A binder to this bacterial B box-type domain-containing protein had to hold a glycine-rich loop, which offers mostly backbone amides and carbonyls, while also fitting the aromatic, aliphatic and charged side chains around it. The binder was an antibody Fv. All structures and binding outcomes described here were predicted by computation, and none was measured.

Target sequence: MITVTKGRSCEICGKNAAVVICNGCGKALCRECRVFDIWGSGCGHGLPVVFCRKCDADPQINFWKVPE

Starting design: VH: QVQLVESGGGVVRPGRSLRLSCAASGFTSISYYMNWVRQAPGKGLEWVAYIRTLRNTLYYRDSVKGRFTISRDDSKNTLYLQMNSLRTEDTAVYYCARSLLEDDEYDDEITLRIVWGLGTTVTVSS VL: DIVMTQSPLSLSVTPGEPASISCRSSQSLLFSDGVNWLDWYLQKPGHSPQLLIYLASNRDSGVPDRFSGSGSGTEYTLKISRVEAEDVGVYYCMQGKQDPPTFGQGTKLEIK

Modelled complex:
Amino acid sequence: MITVTKGRSCEICGKNAAVVICNGCGKALCRECRVFDIWGSGCGHGLPVVFCRKCDADPQINFWKVPE
Amino acid sequence: QVQLVESGGGVVRPGRSLRLSCAASGFTSISYYMNWVRQAPGKGLEWVAYIRTLRNTLYYRDSVKGRFTISRDDSKNTLYLQMNSLRTEDTAVYYCARSLLEDDEYDDEITLRIVWGLGTTVTVSS
Amino acid sequence: DIVMTQSPLSLSVTPGEPASISCRSSQSLLFSDGVNWLDWYLQKPGHSPQLLIYLASNRDSGVPDRFSGSGSGTEYTLKISRVEAEDVGVYYCMQGKQDPPTFGQGTKLEIK
Repeated sequence: MITVTKGRSCEICGKNAAVVICNGCGKALCRECRVFDIWGSGCGHGLPVVFCRKCDADPQINFWKVPE
Repeated sequence: QVQLVESGGGVVRPGRSLRLSCAASGFTSISYYMNWVRQAPGKGLEWVAYIRTLRNTLYYRDSVKGRFTISRDDSKNTLYLQMNSLRTEDTAVYYCARSLLEDDEYDDEITLRIVWGLGTTVTVSS
Repeated sequence: DIVMTQSPLSLSVTPGEPASISCRSSQSLLFSDGVNWLDWYLQKPGHSPQLLIYLASNRDSGVPDRFSGSGSGTEYTLKISRVEAEDVGVYYCMQGKQDPPTFGQGTKLEIK
């Protein structure tokens, strides 16, 4: 699920090199702007995903976002 | 390498309490789930509780809810299970397990791993 | 809770022969993301569980390619193409689709 990228600038901050592609919006993200999550119930392997903060906060995009 | 070691098991009578600990070592990875899973003698695996660490969300199997409390101390990299009002049905080996996400900067690899502890034995008998 | 039912509960296999273990769930494990939320674990005698197959068909790192997983929805199969002595233990399927996570009752594999 997580796509690694090189040779691009972060499309959120514009300051750092991107390392991954947002699973929500497709923007290139640096280490400072990326948010990891694991989809699936607790003791299983799960599915690793990565988002920008905007996509992570959107439950239509991050289905496994745990409500407060 | 990440290692998980449980402790705090023992032999107790029904109605008593025990506190299990699970210490992690060799660790620089982000833990997303921290779990307790148990196995009664001669029986299968049974999930007990987890913490989803990002927002400290807790979940318990119905049969332990209200009696067991899962918690963590990040400064000690340790997961706990406080077990109150123990019953004979709680007799088991208790394992901790973590879902880890590693970002290896040298190889540009992002790796998911599941690490299990060695188990600690809890015996509840009259 | 999703009930996970394994078949057979025990299995005795001659080394070098294939083995097959089935797992049935009381509800579909296919989630709206298109993923089948079914893992396979092996617990060798005297050891903690170890992951073999995740999300129905993906081998975990270091798992020999003689292990394969298949299935979708409510029916899943773990296959061992050629059983070796080190494969002895109890195999569990586990669903990660919804809380609480639940395991099958286990399938004990022995060598004849």

Numbering is sequential along each chain and follows no antibody scheme. Binder residues are marked heavy or light, and unmarked residues belong to the target. In the starting model, the target loop from G40 to G46 lay between the two antibody chains, with C43 reaching the framework. The heavy chain covered strand residues F36, D37 and I38, while the light chain met W39, L47 and W64. Each step was made on the running best, initially the starting design, and compared with it.

Step 1, heavy Y32D/light G96N, came out about level in the prediction. In CDR-H1, the tyrosine had lain against F36, D37 and I38, whereas aspartate rested only on I38 and put a negative charge near D37. The asparagine in CDR-L3 kept the backbone hydrogen bond with S41 and added contact with S41 and G44. A loss and a gain may have cancelled, and neither swap was kept.

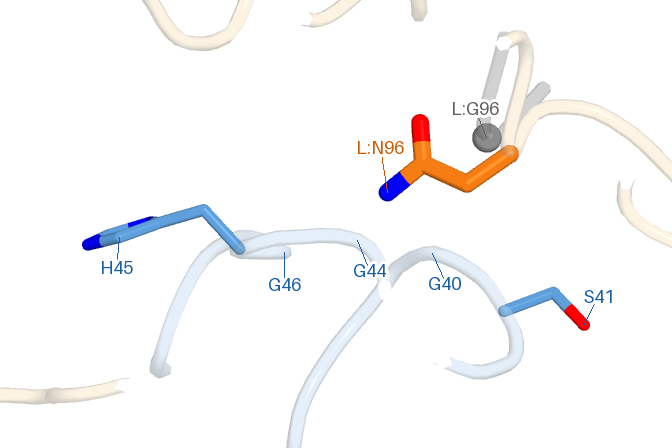
Light G96N beside target G40, S41, G44, H45 and G46, with the old side chain gray, the new one orange and target residues blue. Here and below, any dashes link polar atoms that lie close in one sampled model; the text follows the consensus of the predictions, so the two can differ.

In step 2, heavy R52Y/I110N left the prediction about where it was. The CDR-H2 arginine had formed a salt bridge with D37 and a hydrogen bond to the W64 backbone. Tyrosine bonded to D37 and the I38 backbone, perhaps a fair substitute. In CDR-H3, asparagine gave up the isoleucine's nonpolar fit against I2 and F36. The pair was set aside.

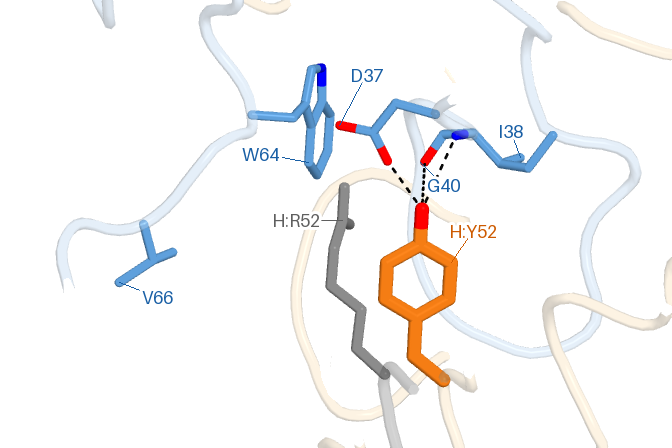
Heavy R52Y with target D37, I38, G40, W64 and V66.

With heavy N35I/light Q98Y, step 3 fell behind in the prediction and was dropped. The CDR-H1 asparagine had hydrogen-bonded to the backbone of G42 and C43. Isoleucine still touched C43, but its side chain cannot make such bonds. Light position 98 only grazed S41 before and after, so the lost polar pairing seemed the likelier cause.

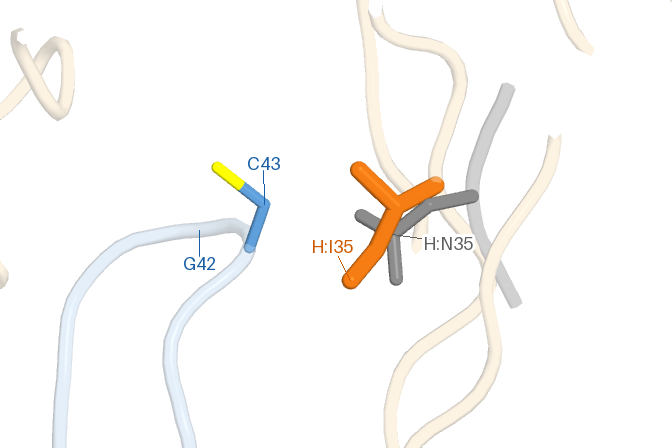
Heavy N35I next to target G42 and C43.

Step 4 tried heavy S99N/I114Y in CDR-H3 and came out neither ahead nor behind. The asparagine, like the serine, hardly met the target. Tyrosine traded the isoleucine's contact with H45 for contact with G44 and a bond to its backbone, while heavy Y33 lost its bond to G40. This rearrangement was not carried forward.

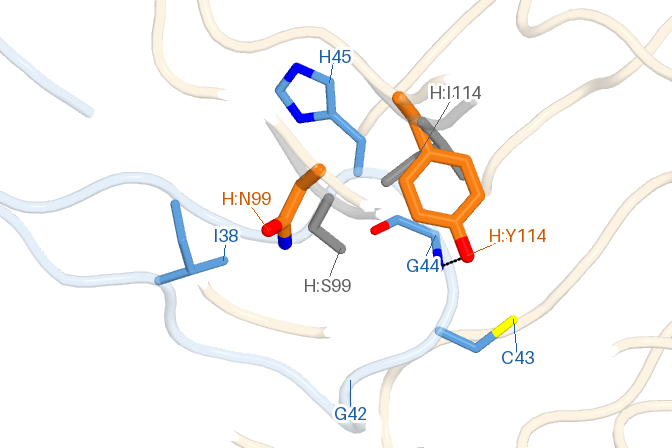
Heavy S99N/I114Y near target I38 and G42 through H45.

Light G96H, alone in step 5, made no real difference to the prediction. Histidine preserved the backbone pairing with S41, added a side-chain bond to that backbone and leaned on S41, G44 and H45. Meanwhile heavy W47 and light P101 lost touch with C43. There was apparently room for a side chain here but no net benefit, and glycine stayed.

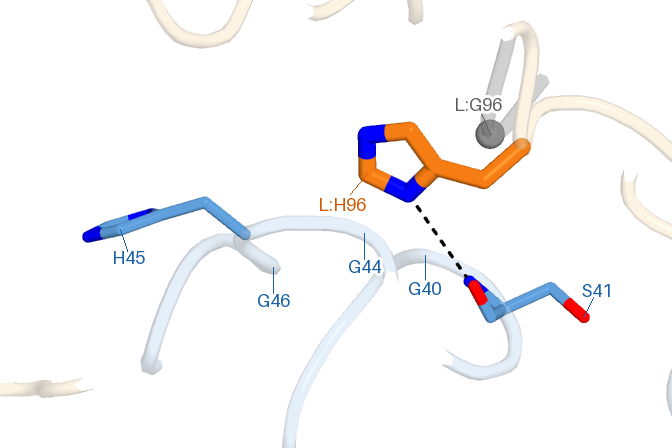
Light G96H among target S41, G44 and H45.

The prediction was also about even for step 6, heavy R55S. This CDR-H2 arginine had rested against K65, bringing like charges together, and serine made no lasting contact with the target. Any relief from repulsion may have been offset by the lost contact. The starting design remained the running best.

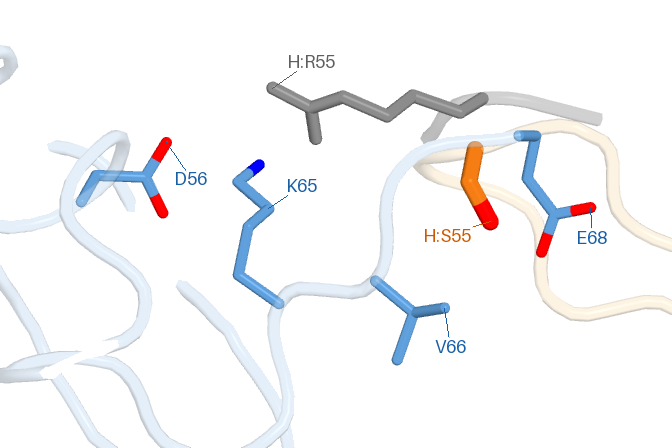
Heavy R55S with target D56, K65, V66 and E68.

Step 7, light G96T/P101H, came out behind. Threonine lost the backbone pairing with S41 and only brushed the target. Histidine bonded to S41 but gave up the proline's contact with C43, which light F103 also lost. Either a branched side chain or a bulky ring could have unsettled the fit of CDR-L3, and both were discarded.

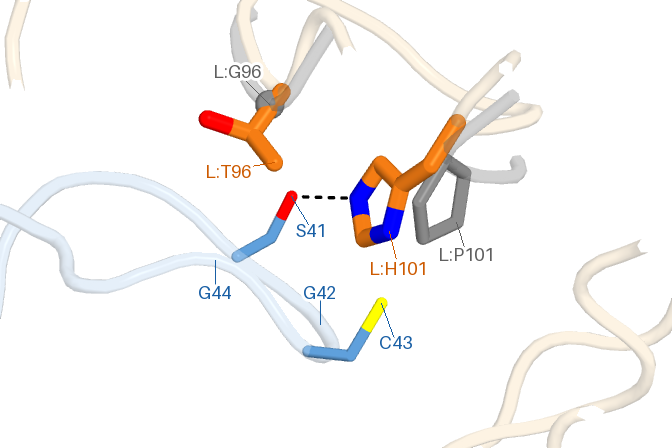
Light G96T/P101H along target S41, G42, C43 and G44.

Heavy L112S put step 8 ahead in the prediction and became part of the running best. The CDR-H3 leucine had made nonpolar contact with H45 and P48. Serine let go of P48 but hydrogen-bonded to both the side chain and backbone of H45, and heavy S99 gained a bond to the G44 backbone. The new bonds, the smaller size or both may have helped seat the loop.

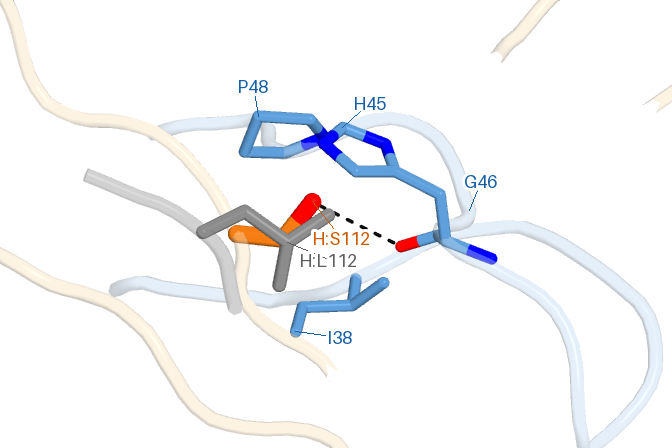
Heavy L112S facing target I38, H45, G46 and P48.

Step 9, heavy R55Y/S112V, came out ahead of that design. The arginine, by then modelled in a salt bridge with D37, gave way to a tyrosine that hydrogen-bonded to D37 and N62 and lay against K65 without a like charge. Valine surrendered the serine's bonds but fitted against I38, H45 and P48, so those bonds were evidently dispensable in this combination. Neither swap could be credited alone, and both were carried forward.

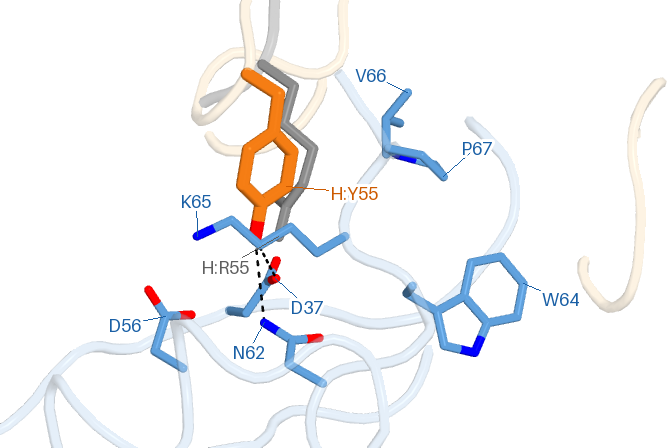
Heavy R55Y amid target D37, N62, W64, K65 and V66.

In step 10, heavy Y33T/N35Y fell behind the running best and was rejected. Threonine lost the CDR-H1 tyrosine's bonds to the backbone of I38 and G40. The new tyrosine at heavy 35 bonded to the G44 backbone in place of C43, and light Y41 lost its own bond to C43. The original side chains probably matched the spacing of the target backbone better.

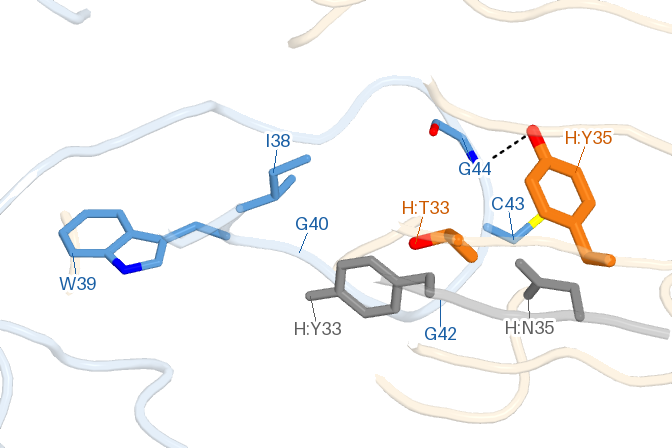
Heavy Y33T/N35Y with target I38, G40, G42, C43 and G44.

Light F31W/P101N, step 11, moved ahead in the prediction. In CDR-L1, tryptophan kept the phenylalanine's contacts with F63 and W64 and also reached W39. In CDR-L3, proline had merely touched S41, whereas asparagine bonded to S41 and the C43 backbone and sat against C43. Wider aromatic cover and an amide facing the loop were both plausible gains, though they were not tested apart. The pair joined the running best.

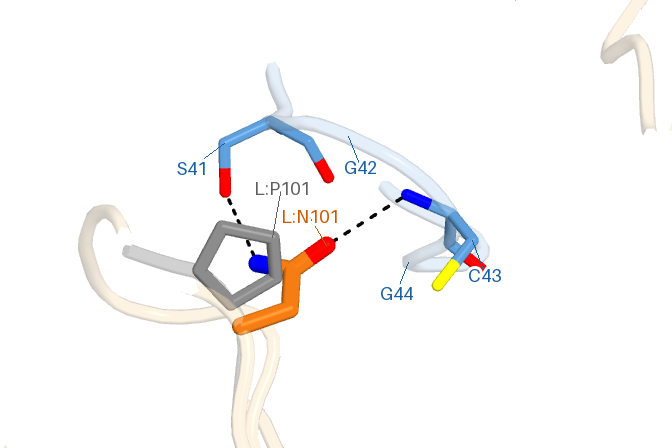
Light P101N beside target S41, G42, C43 and G44.

Step 12 combined heavy Y32E/V112Q and landed far behind. Glutamate scarcely reached I38, abandoning the tyrosine's spread across F36, D37 and I38. Glutamine hydrogen-bonded to H45 but lost the valine's contacts with I38 and P48. Both swaps withdrew nonpolar contact around I38, which the added bonds apparently could not repay, and neither was retained.

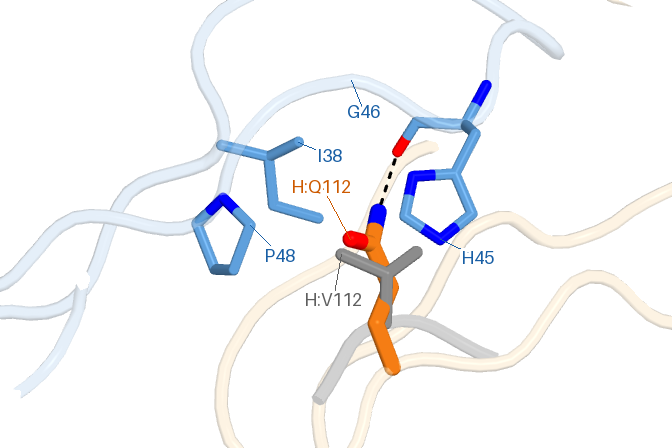
Heavy V112Q near target I38, H45, G46 and P48.

On its own, heavy Y32T left step 13 far behind in the prediction. Threonine held I38 but not F36 or D37, and neighbouring heavy Y33 lost its bond to the I38 backbone. The ring thus appeared important in this design, and it stayed. Aspartate had been tolerated here in step 1, so its value may have depended on the surrounding design, or been masked then by the accompanying swap.

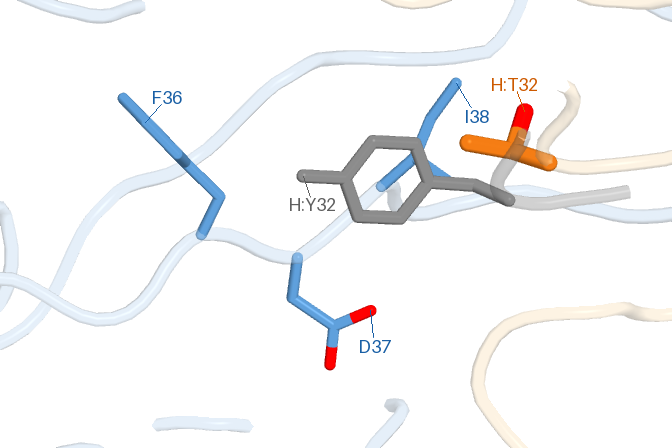
Heavy Y32T against target F36, D37 and I38.

Step 14, heavy Y50V/S99Y, trailed the running best by a wide margin and was dropped. Valine in CDR-H2 only skimmed S41 and G42, where the tyrosine had lain. The new CDR-H3 tyrosine reached I38, H45 and G46 and bonded to the G46 backbone, much more than serine had done, but heavy R52 lost its bond to W64. Lost support for the loop, crowding by the new ring or both could have been responsible.

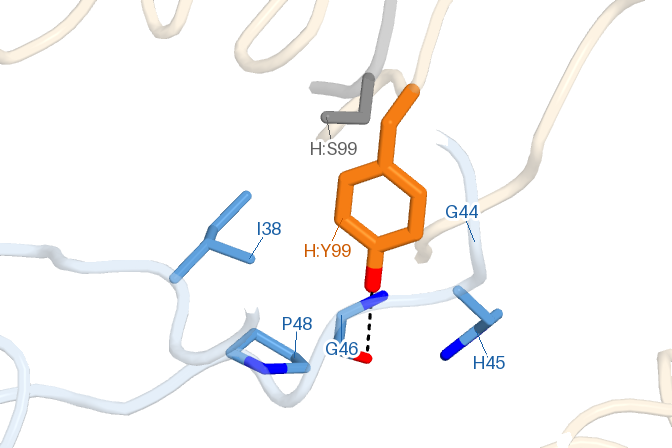
Heavy S99Y with target I38, G44, H45, G46 and P48.

The prediction placed step 15, heavy I114M/light Q98H, behind. Methionine kept the isoleucine's contact with H45 and extended to C43 and G44, while histidine, like glutamine, made only glancing contact with S41. The contacts did not explain the setback, and the running best stood.

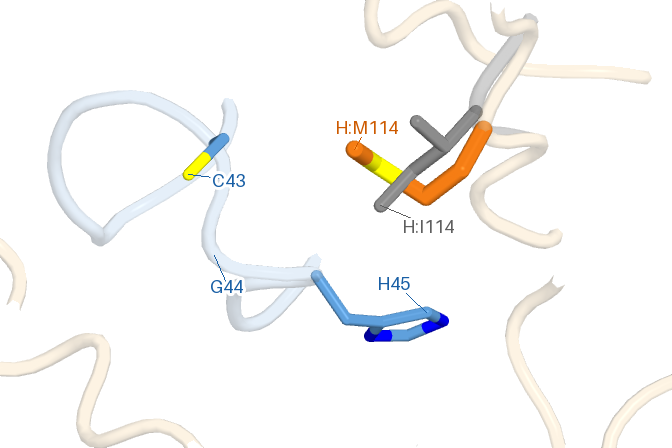
Heavy I114M alongside target C43, G44 and H45.

Heavy R52N/light G96N came out far behind in step 16 and was discarded. The short asparagine at heavy 52 had no stable hold on the target, forfeiting the D37 salt bridge and the W64 backbone bond. The light-chain asparagine bonded to the S41 backbone and touched G44. Since that swap had featured in a level result in step 1, losing the arginine was the stronger suspect.

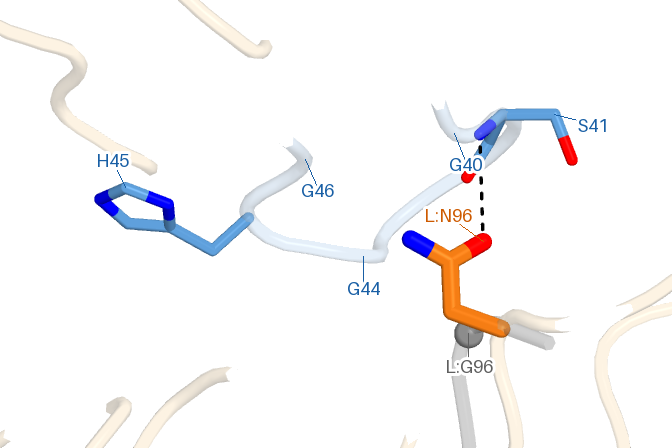
Light G96N near target G40, S41 and G44.

Step 17 made the single swap light W37F, which came out behind. The smaller CDR-L1 ring still met W39, G40, G46 and L47 but no longer reached W64, and across the interface heavy Y33 lost its hold on I38. The full indole seemed to help both chains fit the target, so tryptophan remained.

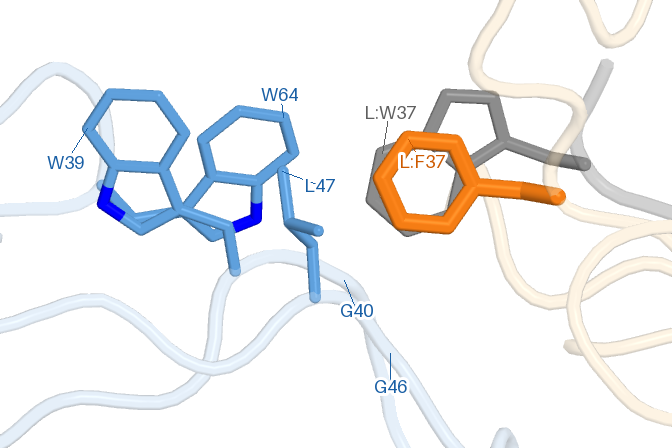
Light W37F among target W39, G40, G46, L47 and W64.

In step 18, heavy R52V/V112L fell far behind in the prediction and was not kept. Valine at heavy 52 lost the arginine's links to D37 and W64 and found no replacement. Leucine, restored at heavy 112, preserved contact with I38, H45 and P48 and added G46, although heavy N35 came away from G42. The missing arginine echoed step 16, but the leucine's bulk may also have contributed.

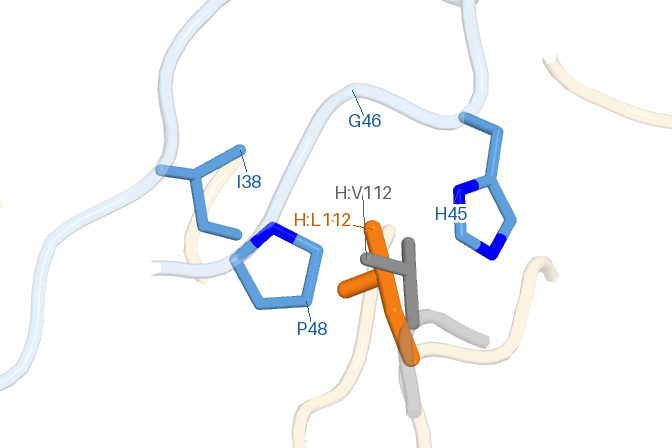
Heavy V112L facing target I38, H45, G46 and P48.

The best design overall was the one from step 11, carrying heavy R55Y/L112V and light F31W/P101N relative to the start. It came out far ahead of the starting design in the prediction, with a confidently modelled interface.

Final design: VH: QVQLVESGGGVVRPGRSLRLSCAASGFTSISYYMNWVRQAPGKGLEWVAYIRTLYNTLYYRDSVKGRFTISRDDSKNTLYLQMNSLRTEDTAVYYCARSLLEDDEYDDEITVRIVWGLGTTVTVSS VL: DIVMTQSPLSLSVTPGEPASISCRSSQSLLWSDGVNWLDWYLQKPGHSPQLLIYLASNRDSGVPDRFSGSGSGTEYTLKISRVEAEDVGVYYCMQGKQDPNTFGQGTKLEIK

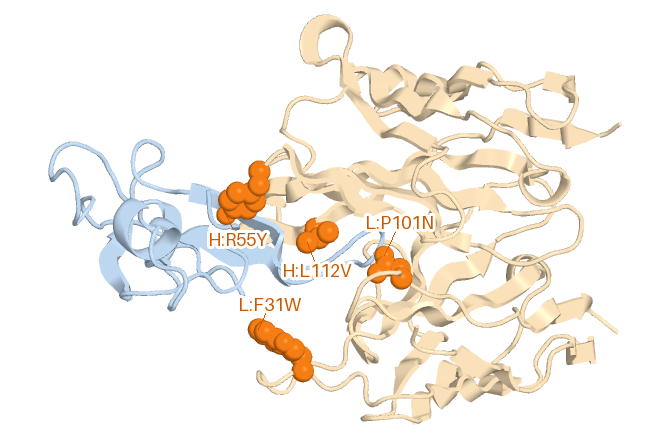
The whole final complex, with the target pale blue, the binder pale orange and side chains that differ from the start as orange spheres.

Along the target's glycine-rich loop, the predictions favored well-placed hydrogen-bonding side chains: heavy Y33 at the I38 and G40 backbone, heavy N35 at G42 and C43, and light N101 at S41 and C43. Light Y41 and light D39 also bonded to the backbone but were never varied. Around the loop, the favored design used broad aromatic rings, with heavy Y32 across F36 to I38, heavy Y50 on S41 and G42, heavy Y55 against K65 and V66, and light W31 and light W37 at W39 and W64. Of these rings, only heavy Y32 and light W37 were supported by single swaps.

Heavy 52 appeared to need a long polar side chain able to reach D37, with arginine retained and tyrosine tolerated in one pairing. Heavy 112 did best with something small beside H45, either serine or, together with heavy Y55, valine. The predictions generally went against shrinking the aromatic rings, replacing heavy N35 or shortening heavy R52, though much of that evidence came from paired swaps. Larger side chains at light 96, heavy 99 and heavy 114 often added contacts, but no design carrying them came out ahead.